# Designing a minibinder for an archaeal DUF1699 domain-containing protein

Target sequence: MKVFKAKRKEDMIAHIREGFTDAEVYITLRPCIDIVVELLENGPNLATIYCPPSLYKLTSDRVRHALEKVGISLEPMGGGAGRPRVYSENDVVEIRKLQKLGHSITRISKELGIPRRTIYYLLRDEDLGTRQP

Starting binder: QSLRELLERLFEYLLRRFNEARAALARDGSPASERAFREAARQMAAMFRYLVENAAELERERERERERQQ

This is the structural model for those sequences.
Amino acid sequence: MKVFKAKRKEDMIAHIREGFTDAEVYITLRPCIDIVVELLENGPNLATIYCPPSLYKLTSDRVRHALEKVGISLEPMGGGAGRPRVYSENDVVEIRKLQKLGHSITRISKELGIPRRTIYYLLRDEDLGTRQP
Amino acid sequence: QSLRELLERLFEYLLRRFNEARAALARDGSPASERAFREAARQMAAMFRYLVENAAELERERERERERQQ
């Protein structure tokens, strides 16, 4: 996944214009038309744009509609750092697989991009049931 | 035909060309396929920008057109 992190739109665009081949990107600015058109032009394999949920909600309907038409998904992502999201059974299976290989929770968090706190939460719900309220 | 209707047809045309060029590039990574994709992407991006930047004016035209049809 390619990460475009910048405070100014012009800086992010300059980085995007270097070109990229990733199918997934994460951006730290609102997916405004200026950013989206540069992603389209400079990422021929682009399939998914991620951005913070607050900025996802601020994205215009015309931009959302156009992305859908070209087959590119716009999705919210809280950077994995403590943001609530829906985790699936597949996430738990992957975590358990890495535990069986001897990986620490810290290493699993790094490899899967899931916050340590979330990993503990997912494992508690699956393995122990509700021992604590 | 109204300006809004012409722009919508042009958008659908450019969108179709963009999707076709992306698919062709995925099948054939030749320099010719890359050039075709970048040209289609450039045209699609220009249309995206125009529609977003003129959204309020296009909506006012739609309202005037509806009033004429009543």

Every structure and binding outcome here comes from a computed prediction, not a measurement.

## Step 1: Ala45Arg

The starting binder is the first template, meaning the best design so far. It has no reliable placement on the target, so Ala45, in its second helix, has no known partner. Is the predicted effect of Ala45Arg on affinity positive, negative or null?

Result: Negative, and the template stays. The variant cannot be placed reliably either, so contacts offer no explanation.

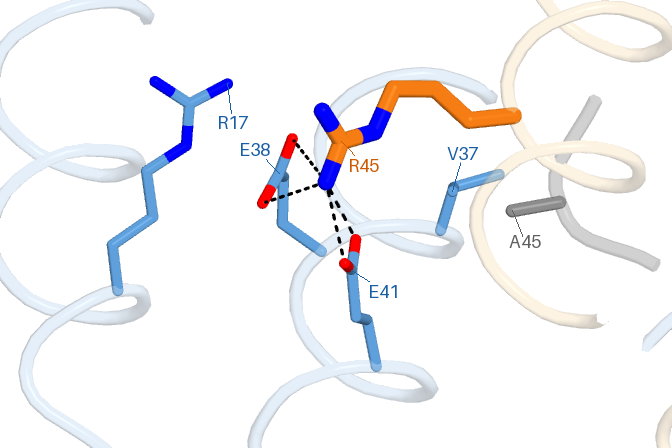
Ala45Arg near target Arg17, Val37, Glu38 and Glu41, with the old side chain gray, the new one orange and target residues blue. In every panel, a dashed line is a polar contact in that particular model; the discussion ignores those that don't recur across predictions.

## Step 2: Arg38Lys and Glu39Arg

These second-helix residues also lack known partners. Is the Arg38Lys, Glu39Arg variant predicted to bind worse than the template?

Result: No, they are comparable. The added positive charge leaves the pose uncertain, and neither mutation is kept.

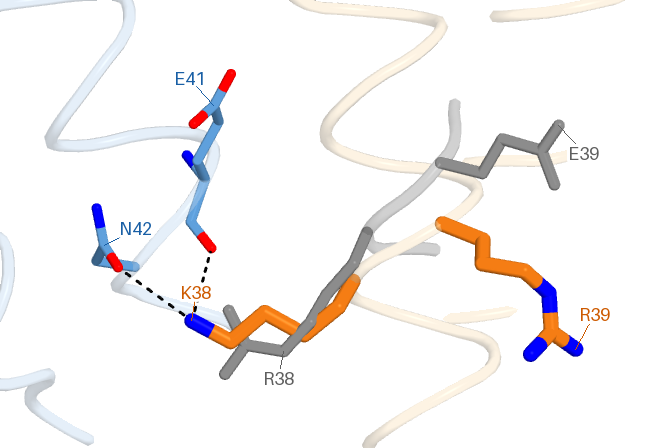
Arg38Lys and Glu39Arg with target Glu41 and Asn42.

## Step 3: Asp28Glu, Leu51Met and Ala56Asp

Asp28 lies in the first helix, Leu51 and Ala56 in the second, all without established contacts. Are these mutations bad news for predicted binding?

Result: No, it rises sharply, and this variant becomes the template. A credible pose appears, with Met51 against target Lys69 and Asp56 in a salt bridge with target Arg62. Glu28 makes no consistent contact. The flexible methionine and the charge pair may anchor the helix, though no mutation is tested alone.

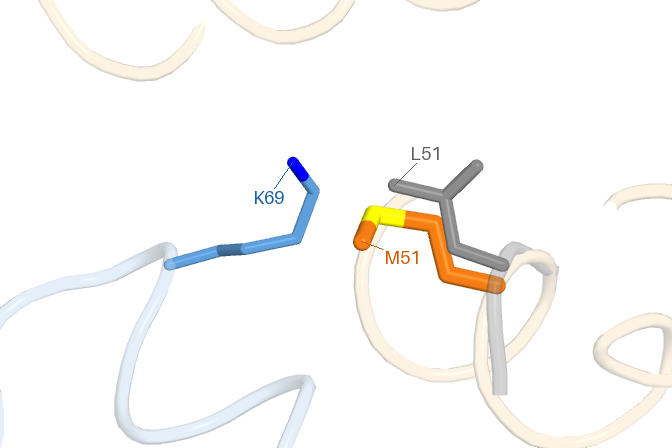
Leu51Met with target Lys69, the old binder overlaid on the new pose.

## Step 4: Leu15Tyr

Leu15, in the first helix, rests against target Val70. Would Leu15Tyr be expected to bind more weakly or more strongly than the template?

Result: Much more weakly, so it is discarded. The pose becomes unreliable, perhaps because a bulky, polar-tipped ring fits poorly where leucine meets valine.

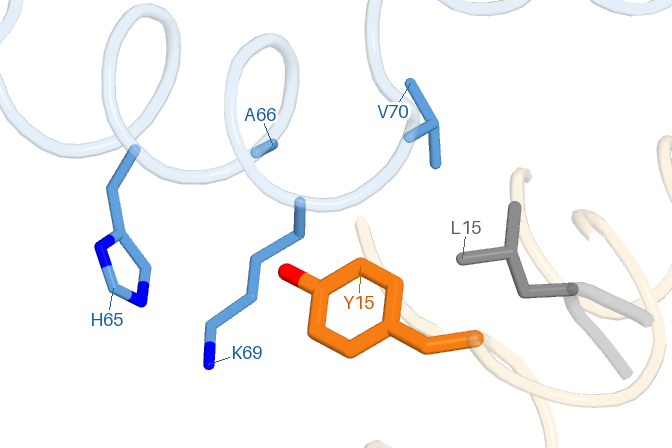
Leu15Tyr with target His65, Ala66, Lys69 and Val70.

## Step 5: Ala26Thr and Phe48Arg

Ala26, in the first helix, has no regular partner. Phe48, in the second, nestles among target Ile33, Val36, Leu40, Ala66, Leu67 and Val70. Do these mutations push predicted affinity up or down?

Result: Down, and the template stays. The binder sits differently, with neither new residue holding the target. A charge in that hydrophobic patch is the likelier cause, though it is not isolated.

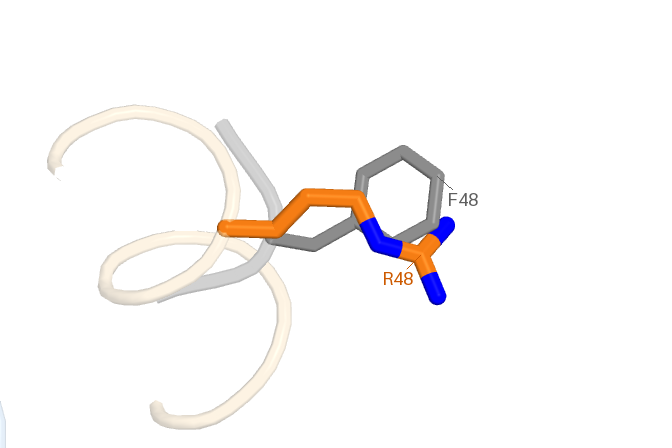
Phe48Arg, the old binder overlaid on the new pose.

## Step 6: Arg38Lys

Binder Arg38 only grazes target Asn42. How does Arg38Lys compare with the template in predicted affinity?

Result: It outperforms the template and replaces it. Lys38 hydrogen-bonds to target Asn42 and the backbone of Glu41, suggesting that its compact amine suits this helix end. In step 2 it came with Glu39Arg and no settled pose, which may have hidden the benefit.

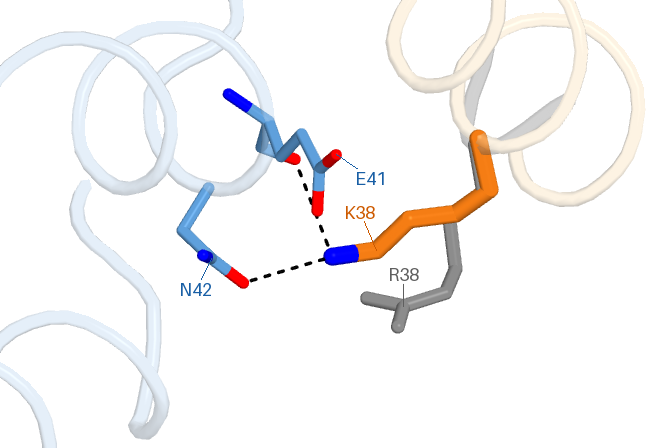
Arg38Lys with target Glu41 and Asn42.

## Step 7: Phe11Glu and Arg22Ala

In the first helix, Phe11 leans on target Lys69 and Val70, while Arg22 hydrogen-bonds to the loop backbone at target Pro44 and Leu46. Is the predicted effect of these mutations positive, negative or null?

Result: Strongly negative, and both are dropped. The pose changes and neither position keeps its contacts. Alanine cannot replace arginine's hydrogen bonds, but Glu11 may share the blame.

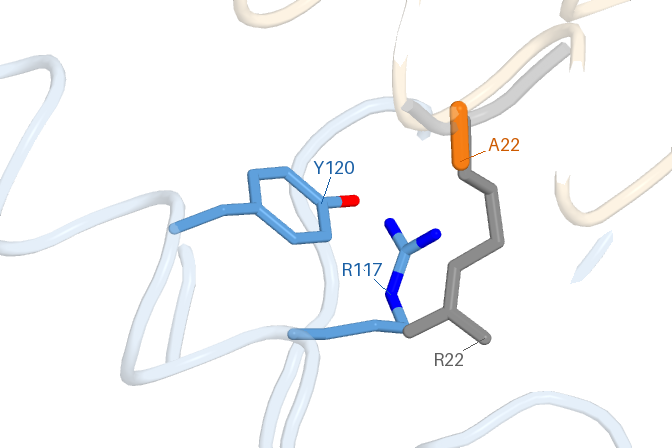
Arg22Ala with target Arg117 and Tyr120, the old binder overlaid on the new pose.

## Step 8: Phe11Asn

Binder Phe11 still lies against target Lys69 and Val70. Is Phe11Asn predicted to bind worse than the template?

Result: No, they are comparable, and the template stays. Asn11 touches target Lys69 and hydrogen-bonds to its backbone, while binder Met44 settles against target Val70. These gains plausibly offset the lost ring.

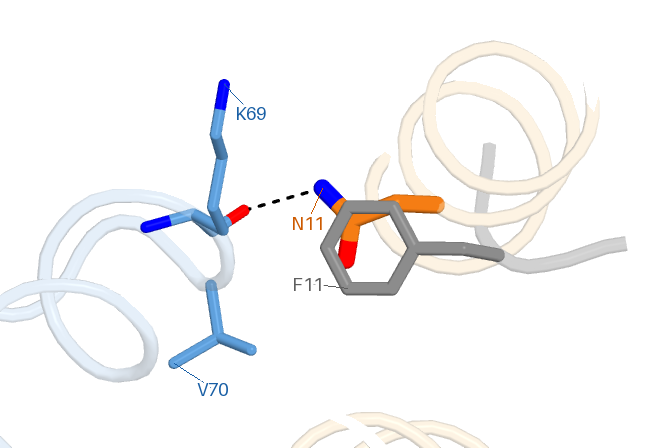
Phe11Asn with target Lys69 and Val70.

## Step 9: Met44Leu

Met44, in the second helix, just brushes target Val70. Is Met44Leu bad news for predicted binding?

Result: Yes, it suffers badly, and methionine stays. Leu44 also brushes Val70, but binder Phe11 loses that residue, Phe37 loses target Glu41, and Lys38 loses its backbone hydrogen bond. The branched side chain may nudge its neighbours out of position.

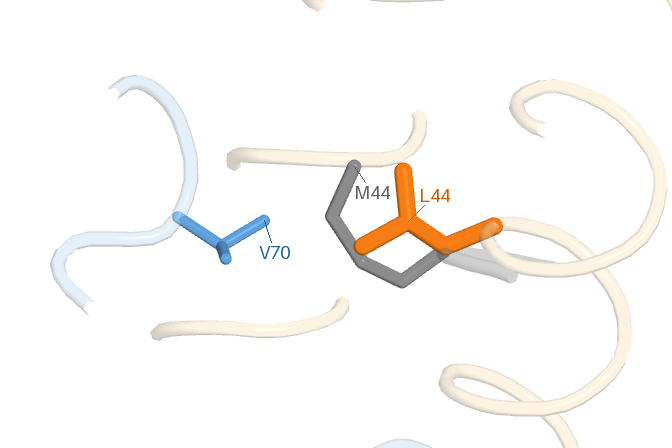
Met44Leu with target Val70.

## Step 10: Ala55Leu

Ala55, late in the second helix, sits against target Arg62. Would Ala55Leu be expected to bind more weakly or more strongly?

Result: Much more weakly, so it is rejected. Leu55 still meets Arg62, and binder Met44 gains target Val70, but binder Phe37 loses target Glu41. Extra bulk may tilt the helix, though these modest changes hardly explain so large a drop.

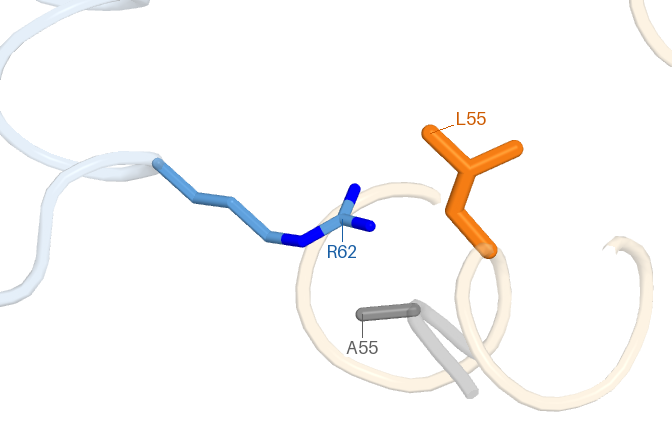
Ala55Leu with target Arg62, the old binder overlaid on the new pose.

## Step 11: Leu15Gln, Ala41Leu and Phe48Tyr

Binder Leu15 contacts target Val70, second-helix Ala41 skims target Leu40 and Glu41, and Phe48 fills the hydrophobic patch. Do these mutations push predicted affinity up or down?

Result: Far down, and none is kept. The binder adopts another pose, with all three positions disengaged. Polar groups on a greasy surface, crowding at position 41, or both could be responsible.

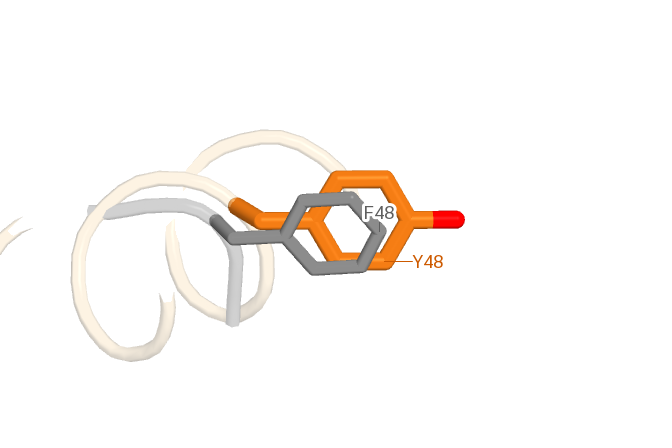
Phe48Tyr, the old binder overlaid on the new pose.

## Step 12: Arg22Ile

Binder Arg22 reaches the backbone of target Pro44 and Leu46. How does Arg22Ile compare with the template in predicted affinity?

Result: It falls far short and is discarded. No dependable pose remains. Isoleucine's side chain cannot donate hydrogen bonds, so this lone mutation suggests that the link to the loop is a key anchor.

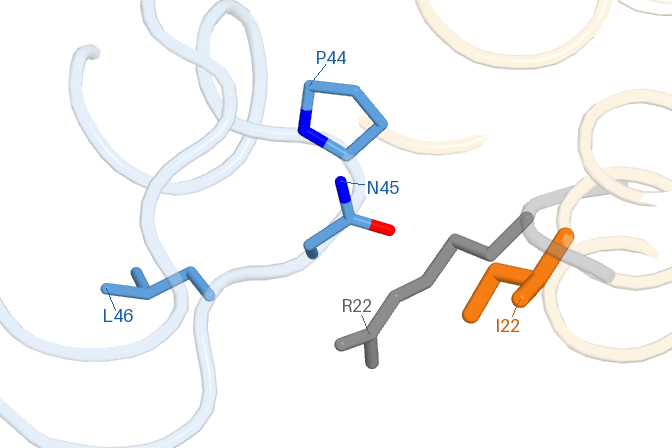
Arg22Ile with target Pro44, Asn45 and Leu46, the variant overlaid on the earlier pose.

## Step 13: Phe11Ile and Arg22Glu

Binder Phe11 covers target Lys69 and Val70, and Arg22 holds the target loop. Is the predicted effect of these mutations positive, negative or null?

Result: Strongly negative, so the template stays. The pose shifts and both positions disengage. Binder Leu15, Leu25 and Phe37 also lose target Val70, Pro44 and Glu41, respectively. Glutamate probably repels the backbone carbonyls that suit arginine, although Ile11 may contribute.

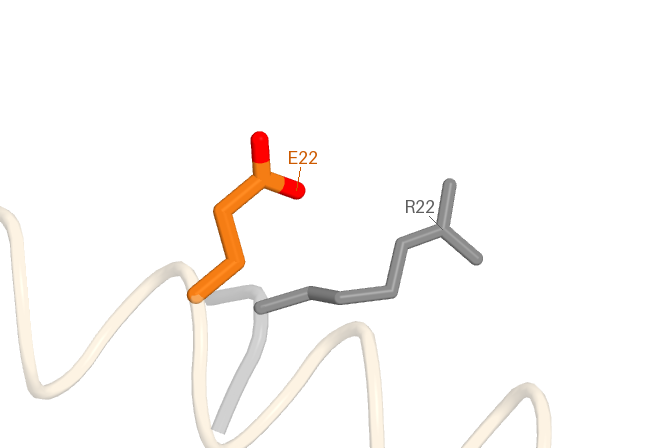
Arg22Glu, the old binder overlaid on the new pose.

## Step 14: Leu15Phe, Arg22Met and Phe37Tyr

Binder Leu15 meets target Val70, Arg22 bonds to the loop, and second-helix Phe37 lies against target Glu41 and Pro44. Is this variant predicted to bind worse than the template?

Result: Yes, much worse, and it is dropped. Phe15 keeps Val70 and adds target Gly71, Arg116, Arg117 and Tyr120, while binder Phe18 and Asn19 also reach this new surface. However, Met22 and Tyr37 merely touch target Pro44, and Lys38 loses its backbone hydrogen bond. The added packing apparently cannot make up for the lost contacts.

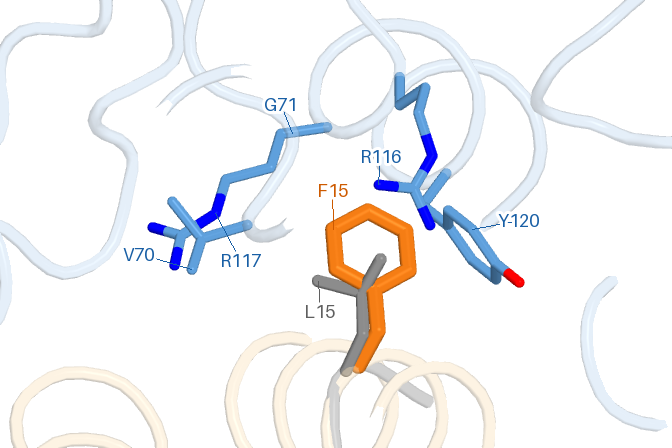
Leu15Phe with target Val70, Gly71, Arg116, Arg117 and Tyr120, the old binder overlaid on the new pose.

## Step 15: Leu7Thr and Phe11Asn

In the first helix, Leu7 has no lasting target contact, while Phe11 touches target Lys69 and Val70. Are these mutations bad news for predicted binding?

Result: No, it rises, and this variant becomes the template. As in step 8, Asn11 bonds to the backbone of target Lys69 and binder Met44 meets target Val70. Since Phe11Asn alone is neutral, Thr7 seems to make the difference, but it has no steady contact to explain why.

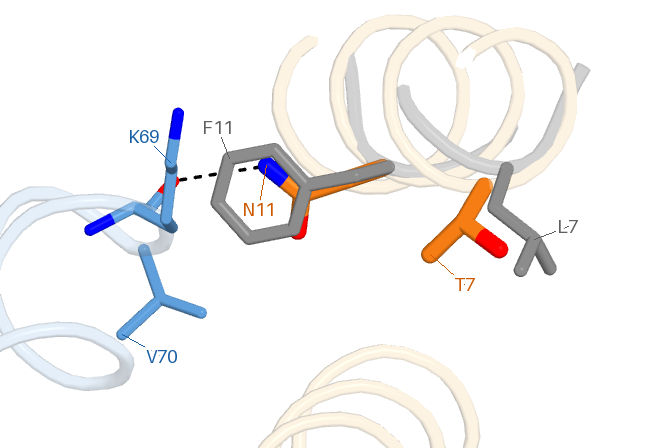
Phe11Asn and Leu7Thr with target Lys69 and Val70, the old binder overlaid on the new pose.

## Step 16: Glu8Asp, Leu15Ala and Leu25Ile

Along the first helix, Glu8 grazes target Lys69, Leu15 contacts Val70, and Leu25 rests on Pro44. Would this variant be expected to bind more weakly or more strongly?

Result: Much more weakly, so the template stays. Ile25 retains Pro44, but Asp8 loses contact and Ala15 only skims Lys69 and Val70. Binder Asn11 loses its hydrogen bond, while Ala45 and Met51 part from target Glu41 and Ala66, respectively. A gap at position 15 is one plausible cause.

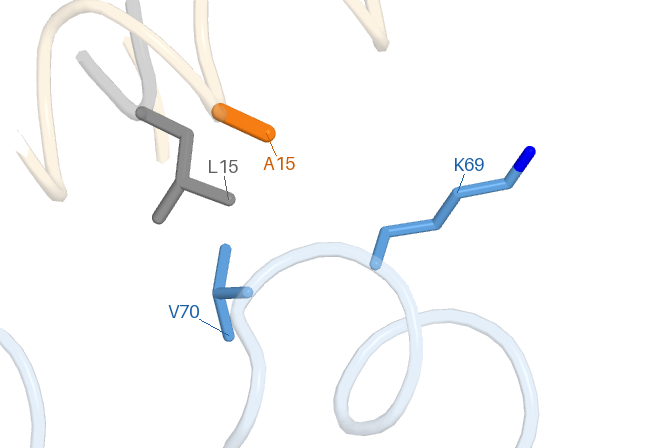
Leu15Ala with target Lys69 and Val70.

## Step 17: Ala45Asp, Arg49Lys and Ala55Tyr

In the second helix, Ala45 fits against target Val37 and Glu41, Arg49 touches Ile33 and salt-bridges to Asp34, and Ala55 meets Arg62. Do these mutations push predicted affinity up or down?

Result: Far down, and all are rejected. The binder can no longer be placed reliably. Asp45 may repel target Glu41, Lys49 may pair less well with Asp34, and Tyr55 may crowd Arg62, but these effects cannot be separated.

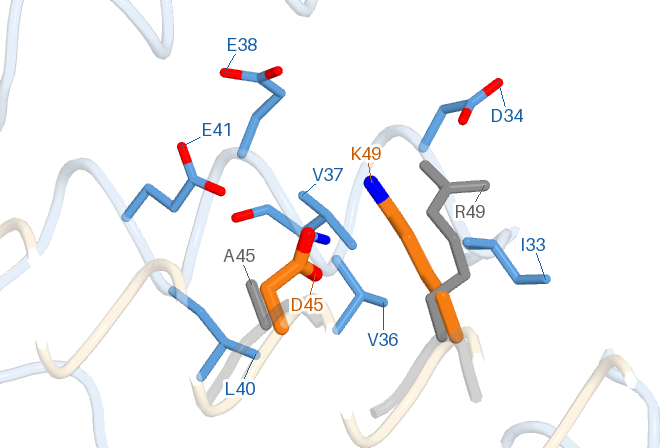
Ala45Asp and Arg49Lys with target Ile33, Asp34, Val36, Val37, Glu38, Leu40 and Glu41, the variant overlaid on the earlier pose.

## The final design

The best design comes from step 15 and carries Leu7Thr, Phe11Asn, Asp28Glu, Arg38Lys, Leu51Met and Ala56Asp. It has a confidently modelled interface and is predicted to bind far better than the start.

Final binder: QSLRELTERLNEYLLRRFNEARAALAREGSPASERAFKEAARQMAAMFRYMVENADELERERERERERQQ

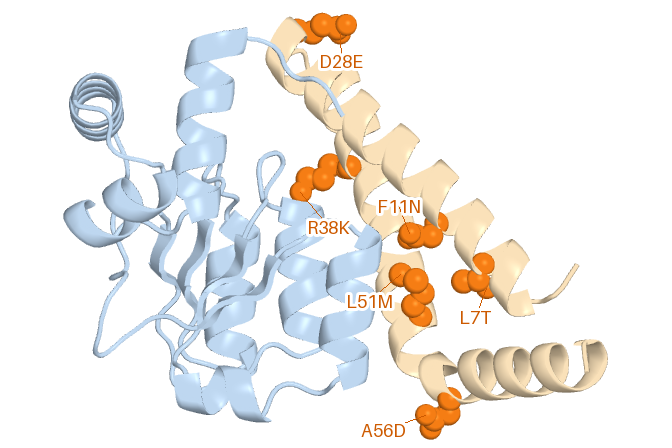
The final complex, with the target pale blue, the binder pale orange and side chains that differ from the start as orange spheres.

## What this target wants

The predictions favor a hydrophobic centre, with binder Phe48 among target Ile33, Val36, Leu40, Ala66, Leu67 and Val70. Binder Leu15, Phe18, Met44, Met51 and Val52 surround it, while Leu25 and Phe37 cover target Pro44.

At the rim, they favor hydrogen-bond donors facing the target backbone: binder Arg22 at Pro44 and Leu46, Lys38 at Glu41, and Asn11, paired with Thr7, at Lys69. Binder Arg49 and Asp56 complement the charges of target Asp34 and Arg62.

They disfavor replacing binder Arg22 or Leu15, branching at position 44 and bulk at position 55. On less direct evidence, they also favor keeping binder positions 41 and 45 small and position 48 free of polar groups.